# Editing an antibody Fv against a bacterial molybdopterin synthase sulfur carrier subunit

Target sequence: MHVTVRLFARLRELTGAAELTRELPDGATVGAAWESLARDFPSLTAYTASVSCAVNEEYSRPSHRLEDGDEIAFLPPVSGG

Starting Fv (heavy chain H: and light chain L:, each numbered sequentially): VH: QVQLVQSGAEVKKPGSSVKVSCKASGGIDPRDPISWVRQAPGQGLEWMGWIIPILGKTNYAQKFQGRVIITADESSNTAYMELNSLKSEDTAVYYCAKIKYGFGGFGGDYSNLGMDIWGQGTMVTVSS VL: DIVLTQTPLSLPVSLGDQASISCRSSQSLLDSEGDTYLHWYLQKPGQSPKLLIYKVSNRASGVPDRFSGSGSGTDFTLKISRVEAEDLGVYFCSQNRLSRPVTFGAGTKLELK

Folding the sequences together gives this model.
């Protein structure tokens, strides 16, 4: 299946892209999508404990199962006051 | 300390529009939704909608669908609520409130923790 | 939308009394992950609401331990073990799952006899 990954803030800087298309096995989770991305961009691994995710603009857990054509946003922590 | 500071009171005629601002001071996580809640005099709390600033995603209460527009300007840390086609029954105090969202990555606590910071409220009076 | 029904709507008390406020939901608030996003707010006269209890039973920062929340499914309770003057005001229960509209109970006014 194919999904679109949107990258924000520092994640966009580390990958050089705001948006990527990823091919994943059918039934892959959001967590699997992150692992696939971090394999190609090892600098992302430092954010694994803190990154949040949304699927089709709704916050989701890493265990959420993806469908073909889904859009995933990965949102790193942003420094607050 | 984080605070939400809203624009001042407004008096409006029926059929007009109002736009209330809600500025965050002290830095707000743009992943946290900003919600809008109103309270008519002597009445309870009525949710209008929210926006997730970093995504620009909005969700509106059915009652206000088509009349309310919620926006955010991340660069100025300000959210806006615009209510169109005002009626006398729209006379209320309008609050913005930040929903604290627990983010812990793939191993953390991922949960909604309620509206933990509220603005001071903006009185909007719609008079005939 | 999920309807929250609070009882009583008015609760007259003497200082030092125990107070109990009920909130009932038209449908279960338990999600598929085992979380329940029921929250309690206090609005003192002339003030904005303030968060007291989040996720049924967790006290917000600075909330005294005389406040406790309990319940599950559709039935929830806020208790105050010894009412103080600063506790007077209107209490609201609320549910807010981000994927659904937020709703509030009608409020319970805690006031002196």
């Amino acid at each position: 299946m194919h999904v679109t990954v949107r990258l924000f803030a520092r994640l966009r800087e580390l990958t050089g892209a705001a948006e990527l298309t990823r091919e994943l096995p059918d039934g892959a989770t959001v967590g699997a999508a992150w692992e696939s991305l971090a394999r190609d961009f090892p600098s992302l691994t430092a954010y694994t404990a803190s990154v949040s995710c949304a699927v089709n603009e709704e916050y989701s857990r890493p265990s959420h199962r993806l469908e073909d054509g889904d859009e995933i946003a990965f949102l790193p922590p942003v420094s607050g006051g | 300390q984080v605070q939400l500071v809203q624009s001042g009171a407004e008096v409006k005629k029926p059929g007009s529009s109002v736009k209330v601002s809600c500025k965050a001071s002290g830095g707000i996580d743009p992943r946290d939704p900003i919600s809008w809640v109103r309270q008519a005099p002597g009445q309870g709390l009525e949710w209008m909608g929210w926006i997730i600033p970093i995504l620009g995603k909005t969700n509106y209460a059915q009652k206000f669908q088509g009349r309310v527009i919620i926006t955010a300007d991340e660069s100025s840390n300000t959210a806006y609520m615009e209510l169109n086609s005002l009626k006398s029954e729209d006379t209320a105090v309008y609050y913005c409130a930040k929903i604290k969202y627990g983010f812990g990555g793939f191993g953390g606590d991922y949960s909604n923790l309620g509206m933990d910071i509220w603005g001071q409220g903006t009185m909007v009076t719609v008079s005939s | 939308d999920i309807v929250l029904t609070q009882t009583p709507l008015s609760l007259p008390v003497s200082l030092g009394d125990q107070a109990s406020i009920s909130c009932r939901s038209s449908q279960s608030l338990l999600d598929s992950e085992g979380d329940t996003y029921l929250h309690w707010y206090l609005q003192k006269p002339g003030q904005s609401p303030k968060l007291l209890i989040y996720k049924v039973s967790n006290r917000a920062s600075g909330v005294p331990d005389r406040f406790s929340g309990s319940g599950s499914g559709t039935d929830f309770t806020l208790k105050i073990s010894r009412v103080e003057a600063e506790d007077l005001g209107v209490y609201f229960c609320s549910q807010n799952r981000l994927s659904r509209p937020v709703t509030f109970g009608a409020g319970t006014k805690l006031e002196l006899k």

All structures and binding changes here are computed predictions, not experimental observations.

## Contacts near target Ser52 and Arg61

The first mutant carries H:R31T. In the parent sequence, H:Arg31 hydrogen-bonds to target Ser52 and the Leu75 backbone, lies along Leu75 to Pro77, and bonds to Tyr59 through its own backbone. Per the model, binding moves sharply downward. No reliable bound structure emerges, and the edit is dropped. Threonine is probably too short to replace arginine's combination of a long nonpolar stem and a hydrogen-bonding tip.

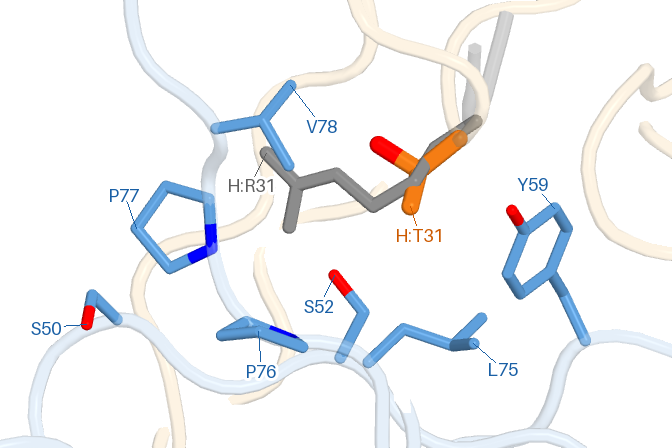
H:R31T with target Ser52, Tyr59 and Leu75 to Val78, showing the old side chain in gray, the new one in orange and the target in blue. Dashes in these pictures mark polar contacts in a single prediction; the text goes by what most predictions agree on, which may be fewer bonds.

L:E33W replaces a glutamate that rests against target Arg61. Taken on its own, the edit appears binding-neutral in the prediction. Tryptophan also leans on Arg61, suggesting that an aromatic face serves about as well as an acid here. The parent sequence stays.

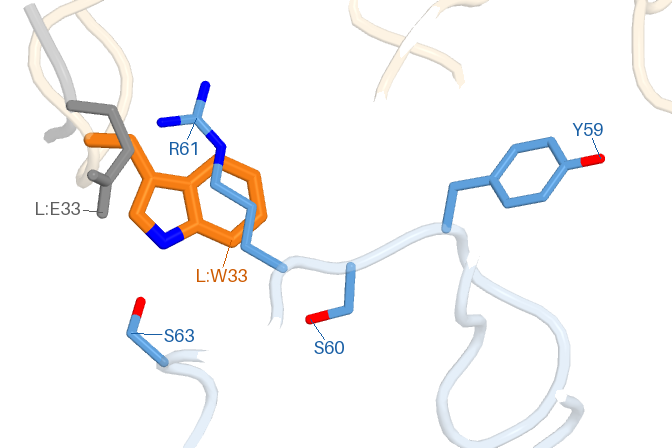
L:E33W beside target Tyr59, Ser60, Arg61 and Ser63.

H:Y110G removes a tyrosine that covers target Tyr59 to Arg61 and hydrogen-bonds to the Tyr59 backbone. With this edit, the binder is expected to track the parent sequence closely. Glycine makes no lasting contact, so the tyrosine seems to contribute little overall despite its broad footprint. The edit is not kept.

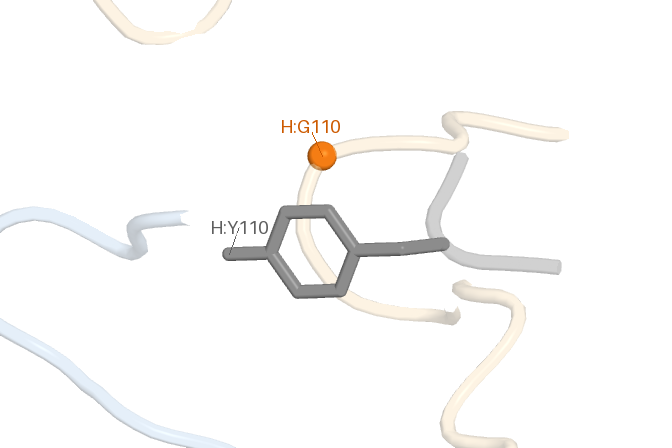
H:Y110G, with the old binder laid onto the new pose and no target residue close enough to draw.

H:Y110I replaces the same tyrosine with a branched aliphatic residue. Once it is introduced, the Fv becomes a tighter predicted binder. Isoleucine touches only target Tyr59, but other contacts rearrange: H:Leu55 meets Ala54 and Tyr59, and L:Ser99 bonds to Glu58. Meanwhile, the L:Asp35 salt bridge to Arg61 and the bonds from H:Arg31 and H:Gly105 to the target backbone lapse. A compact hydrophobic group may let the loops settle better than either a large ring or no side chain. This mutant becomes the parent sequence.

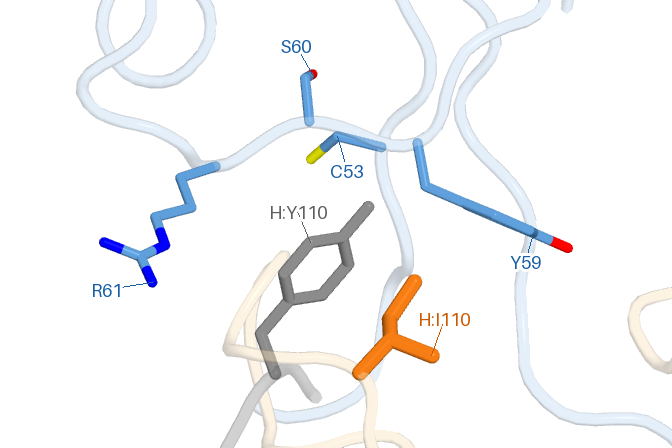
H:Y110I with target Cys53, Tyr59, Ser60 and Arg61.

## CDR-H1 and CDR-H2

H:D29I alters an aspartate lying against target Val78. Swapped into the parent sequence, it severely impairs modelled binding and is discarded. The complex can no longer be placed with confidence. The lost contact hardly explains this, though aspartate may help shape CDR-H1.

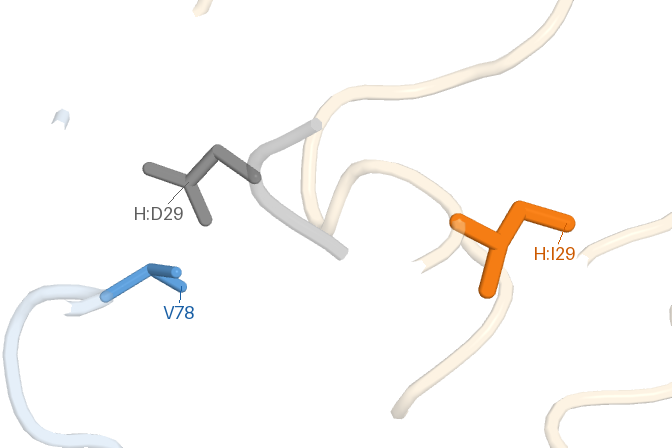
H:D29I near target Val78, with the mutant laid onto the earlier design's pose.

The next mutant combines H:D29W, H:R31Y and H:I54V. The old residues touch, respectively, target Val78; Ser52, Tyr59 and Leu75; and Phe8 and Leu75. Computed binding falls steeply, again without a trustworthy structure, so the parent sequence stands. No single edit can be blamed, although H:Asp29 and H:Arg31 have each already proved sensitive to replacement.

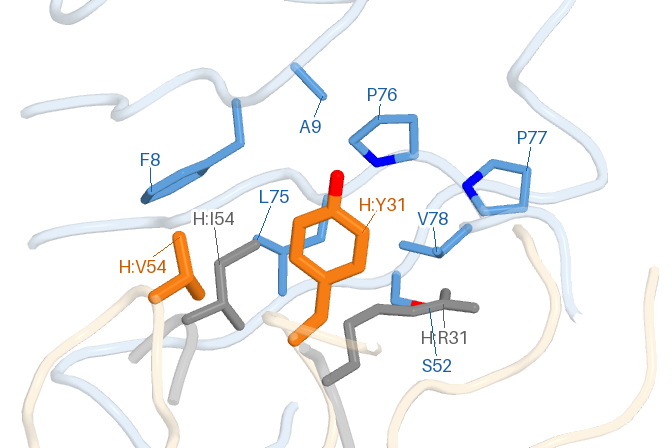
H:R31Y and H:I54V with target Phe8, Ala9, Ser52 and Leu75 to Val78.

H:G27H, H:I54L and H:L55Y also arrive together. H:Gly27 has no stable contact, H:Ile54 sits on target Phe8 and Leu75, and H:Leu55 meets Ala54, Tyr59 and Leu75. As a set, the edits appear to favor binding in the model, and all are carried forward.

The pose shifts. H:His27 reaches target Gly80, H:Leu54 adds Val78 to its contacts, and H:Tyr55 spreads over Phe8, Glu57, Ala73 and Leu75. H:Arg31 regains its bond to the Leu75 backbone, while salt bridges from H:Lys57 to Glu58 and H:Asp109 to Arg61 disappear. Fuller coverage of the target's hydrophobic strand surface is a plausible cause, but this mutant cannot apportion the credit.

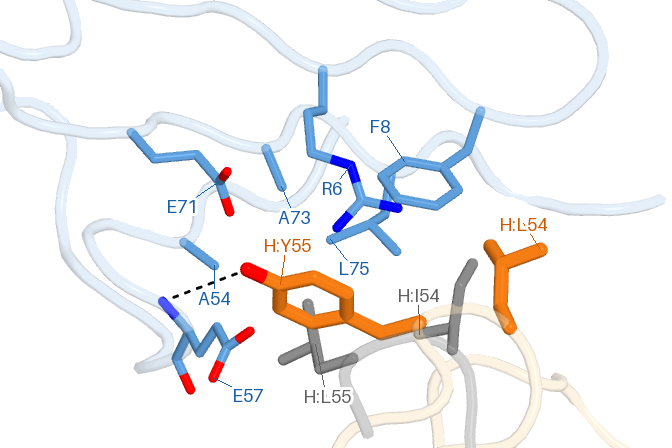
H:L55Y and H:I54L with target Arg6, Phe8, Ala54, Glu57, Glu71, Ala73 and Leu75.

## Around target Ser52 and Leu75

H:F103H changes a phenylalanine that contacts target Ser52 and Tyr59. As long as this edit is included, the binder is predicted to outbind the parent sequence. Histidine keeps the Tyr59 contact and hydrogen-bonds to Ser52. Elsewhere, H:Asp109 recovers its salt bridge to Arg61 as H:Ile110 leaves that residue. A polar ring likely suits the serine hydroxyl better than a purely nonpolar one. The edit is kept.

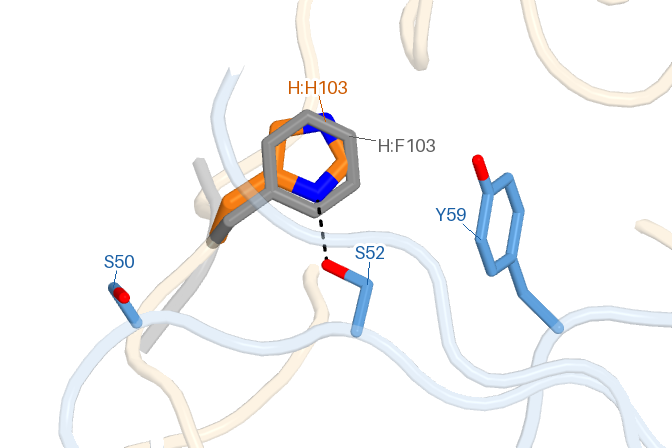
H:F103H with target Ser50, Ser52 and Tyr59.

H:Y55L restores the original leucine. In the current parent sequence, the tyrosine covers target Phe8, Ala54, Glu57, Ala73 and Leu75 and hydrogen-bonds to Glu71. With leucine back, the Fv becomes a weaker binder in the model. Leucine reaches only Phe8 and Leu75, H:Leu54 loses Val78, and H:Lys57 loses a salt bridge to Glu57. This isolates a benefit of tyrosine, probably from its broad ring and hydroxyl, and H:Tyr55 stays.

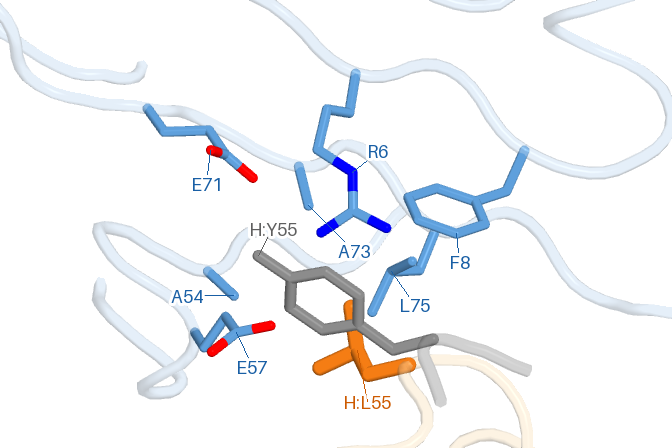
H:Y55L with target Arg6, Phe8, Ala54, Glu57, Glu71, Ala73 and Leu75.

Another mutant joins H:P30L, H:R31V and H:H103S. The proline touches target Val78, the arginine bonds to Ser52 and the backbones of Ser50 and Leu75, and the histidine bonds to Ser52 beside Tyr59. Together, the edits greatly impair predicted binding and are set aside.

H:Leu30 and its neighbors gain contacts along the target's tail, from Pro77 to Gly80. However, H:Val31 retains only Leu75 and the backbone bond to Tyr59, H:Ser103 merely grazes Ala49, and H:Tyr55 loses Glu71. The tail contacts apparently cannot offset the lost hydrogen bonds around Ser52, though the edits' separate effects are unknown.

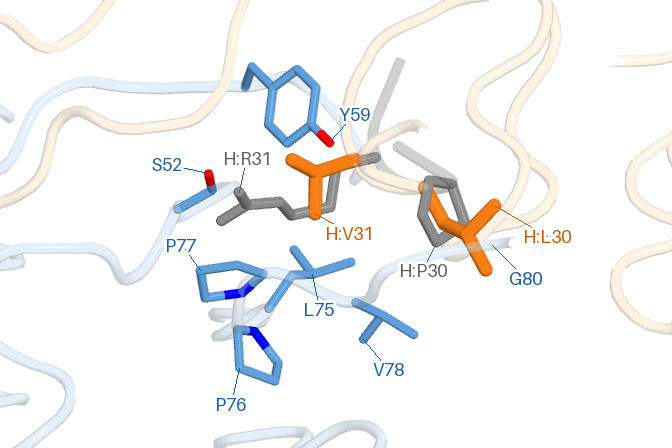
H:R31V and H:P30L with target Ser52, Tyr59, Leu75 to Val78 and Gly80.

## The CDR-H3 loop and its neighbors

H:F106S replaces a ring nestled among target Gly31, Trp34, Thr48, Val51, Pro62 and Phe74, at a position that also forms a backbone bond with Thr48. Per the model, binding moves downward. Serine holds no steady contact, although H:Gly105 gains a backbone bond with Ala49. Emptying this largely hydrophobic pocket is the likely cost, and phenylalanine is retained.

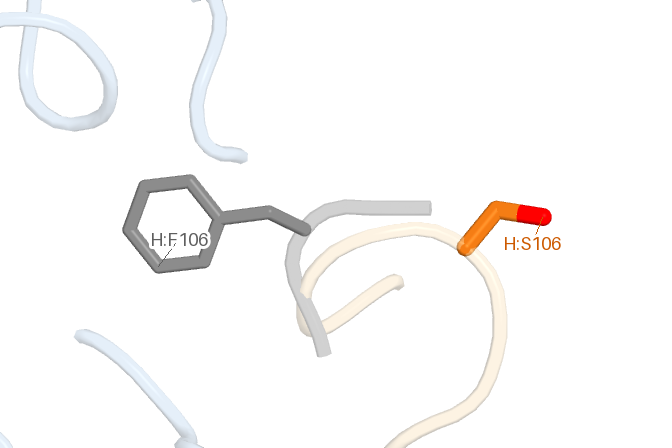
H:F106S, with the old binder laid onto the new pose and no target residue near enough to show.

H:I110V shortens the isoleucine that touches target Tyr59. By itself, the edit appears neutral for computed binding. Valine contacts Tyr59, Ser60 and Arg61, consistent with either compact, branched side chain fitting here. Isoleucine remains.

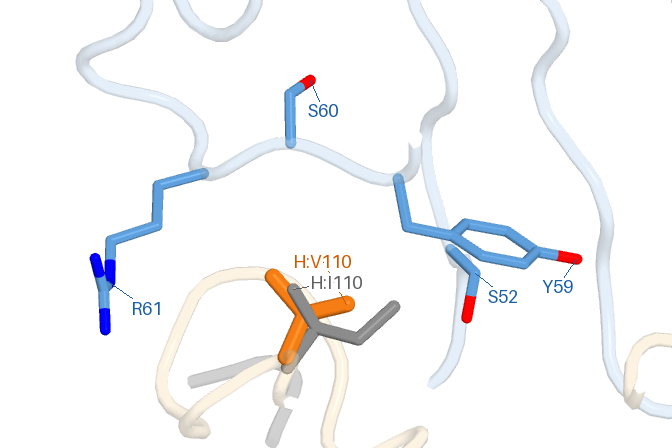
H:I110V with target Ser52, Tyr59, Ser60 and Arg61.

H:Y55S, H:G105F and L:D35Q form the next mutant. H:Tyr55 covers the patch around target Phe8 and bonds to Glu71, H:Gly105 skims Thr48 to Val51, and L:Asp35 forms a salt bridge with Arg61. With these edits, the binder is expected to underperform the parent sequence, and none is kept.

H:Ser55 touches only Phe8, which H:Leu54 now loses, and L:Gln35 has no lasting partner. H:Phe105 settles against Gly31, Trp34, Val51, Cys53 and Pro62 and gains backbone bonds, but H:Phe106 loses Val51 and its bond with Thr48. The rings may compete for one pocket, leaving too little gain to cover the other losses, even with a new salt bridge from L:Arg97 to Glu58.

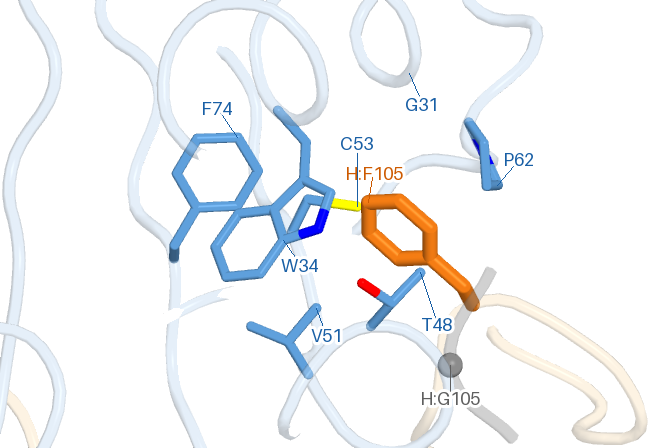
H:G105F with target Gly31, Trp34, Thr48, Val51, Cys53, Pro62 and Phe74.

H:G104L adds a side chain where glycine just brushes target Ala49. Once it is introduced, the Fv is predicted to bind neither more tightly nor more weakly. Leucine also only brushes Ala49, so its bulk apparently finds little use. The glycine stays.

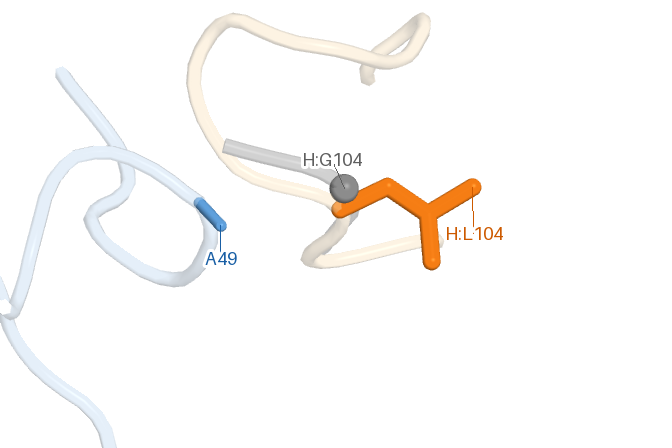
H:G104L beside target Ala49.

H:G102L changes a glycine with no persistent target contact. Swapped into the parent sequence, it boosts predicted binding and is kept. Leucine does not engage the target either. Elsewhere, H:Ile110 regains Arg61, L:Arg97 forms a salt bridge with Glu58, and H:Tyr55 loses Glu57. No direct contact explains the gain, but replacing a flexible glycine may steady the loop.

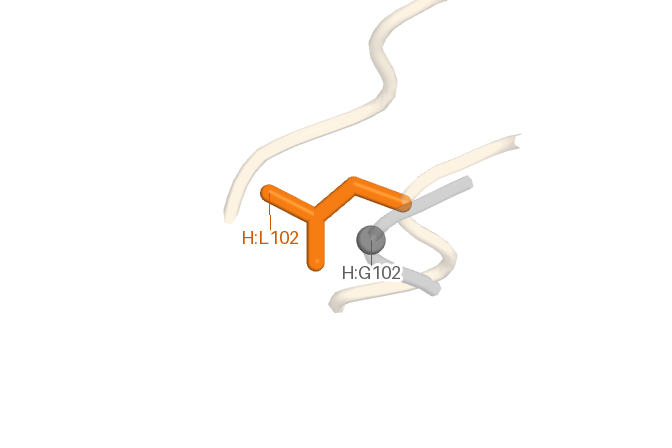
H:G102L, with no target residue close enough to draw.

## The whole interface

This last mutant is the best design, with a confidently modelled interface and far better predicted binding than the starting Fv. It carries H:G27H, H:I54L, H:L55Y, H:G102L, H:F103H and H:Y110I.

Final sequence: VH: QVQLVQSGAEVKKPGSSVKVSCKASGHIDPRDPISWVRQAPGQGLEWMGWIIPLYGKTNYAQKFQGRVIITADESSNTAYMELNSLKSEDTAVYYCAKIKYLHGGFGGDISNLGMDIWGQGTMVTVSS VL: DIVLTQTPLSLPVSLGDQASISCRSSQSLLDSEGDTYLHWYLQKPGQSPKLLIYKVSNRASGVPDRFSGSGSGTDFTLKISRVEAEDLGVYFCSQNRLSRPVTFGAGTKLELK

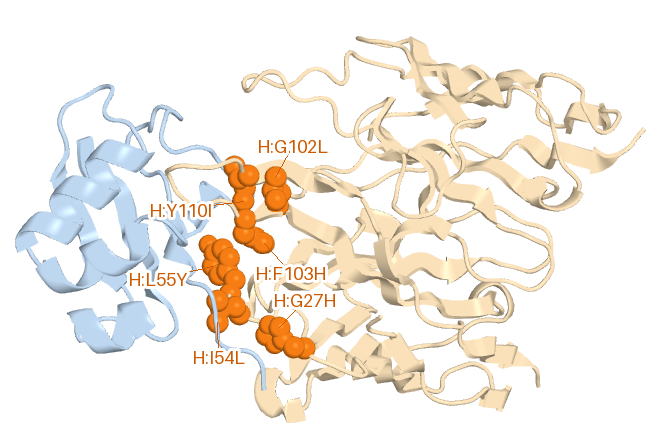
The final complex, with the target in pale blue, the binder in pale orange and side chains that differ from the start as orange spheres.

Around target Ser52, the predictions favor hydrogen-bonding side chains with enough reach: H:Arg31, which also bonds to the nearby backbone, and H:His103. The Phe8 and Leu75 surface suits H:Tyr55, whose hydroxyl reaches Glu71, with a hydrophobic neighbor such as H:Leu54. The pocket lined by Trp34, Val51 and Phe74 suits a large nonpolar ring, supplied by H:Phe106.

Beside target Tyr59, the model prefers isoleucine or valine at H:110, and within the loop it prefers leucine to glycine at H:102. Binder acids pair with target Arg61 and L:Arg97 with Glu58, though the value of these salt bridges is not isolated.

The predictions argue against replacing H:Arg31, putting a hydrophobic residue in place of H:Asp29, or shrinking H:Tyr55 or H:Phe106. Extra bulk at L:33 or H:104 brings no predicted gain.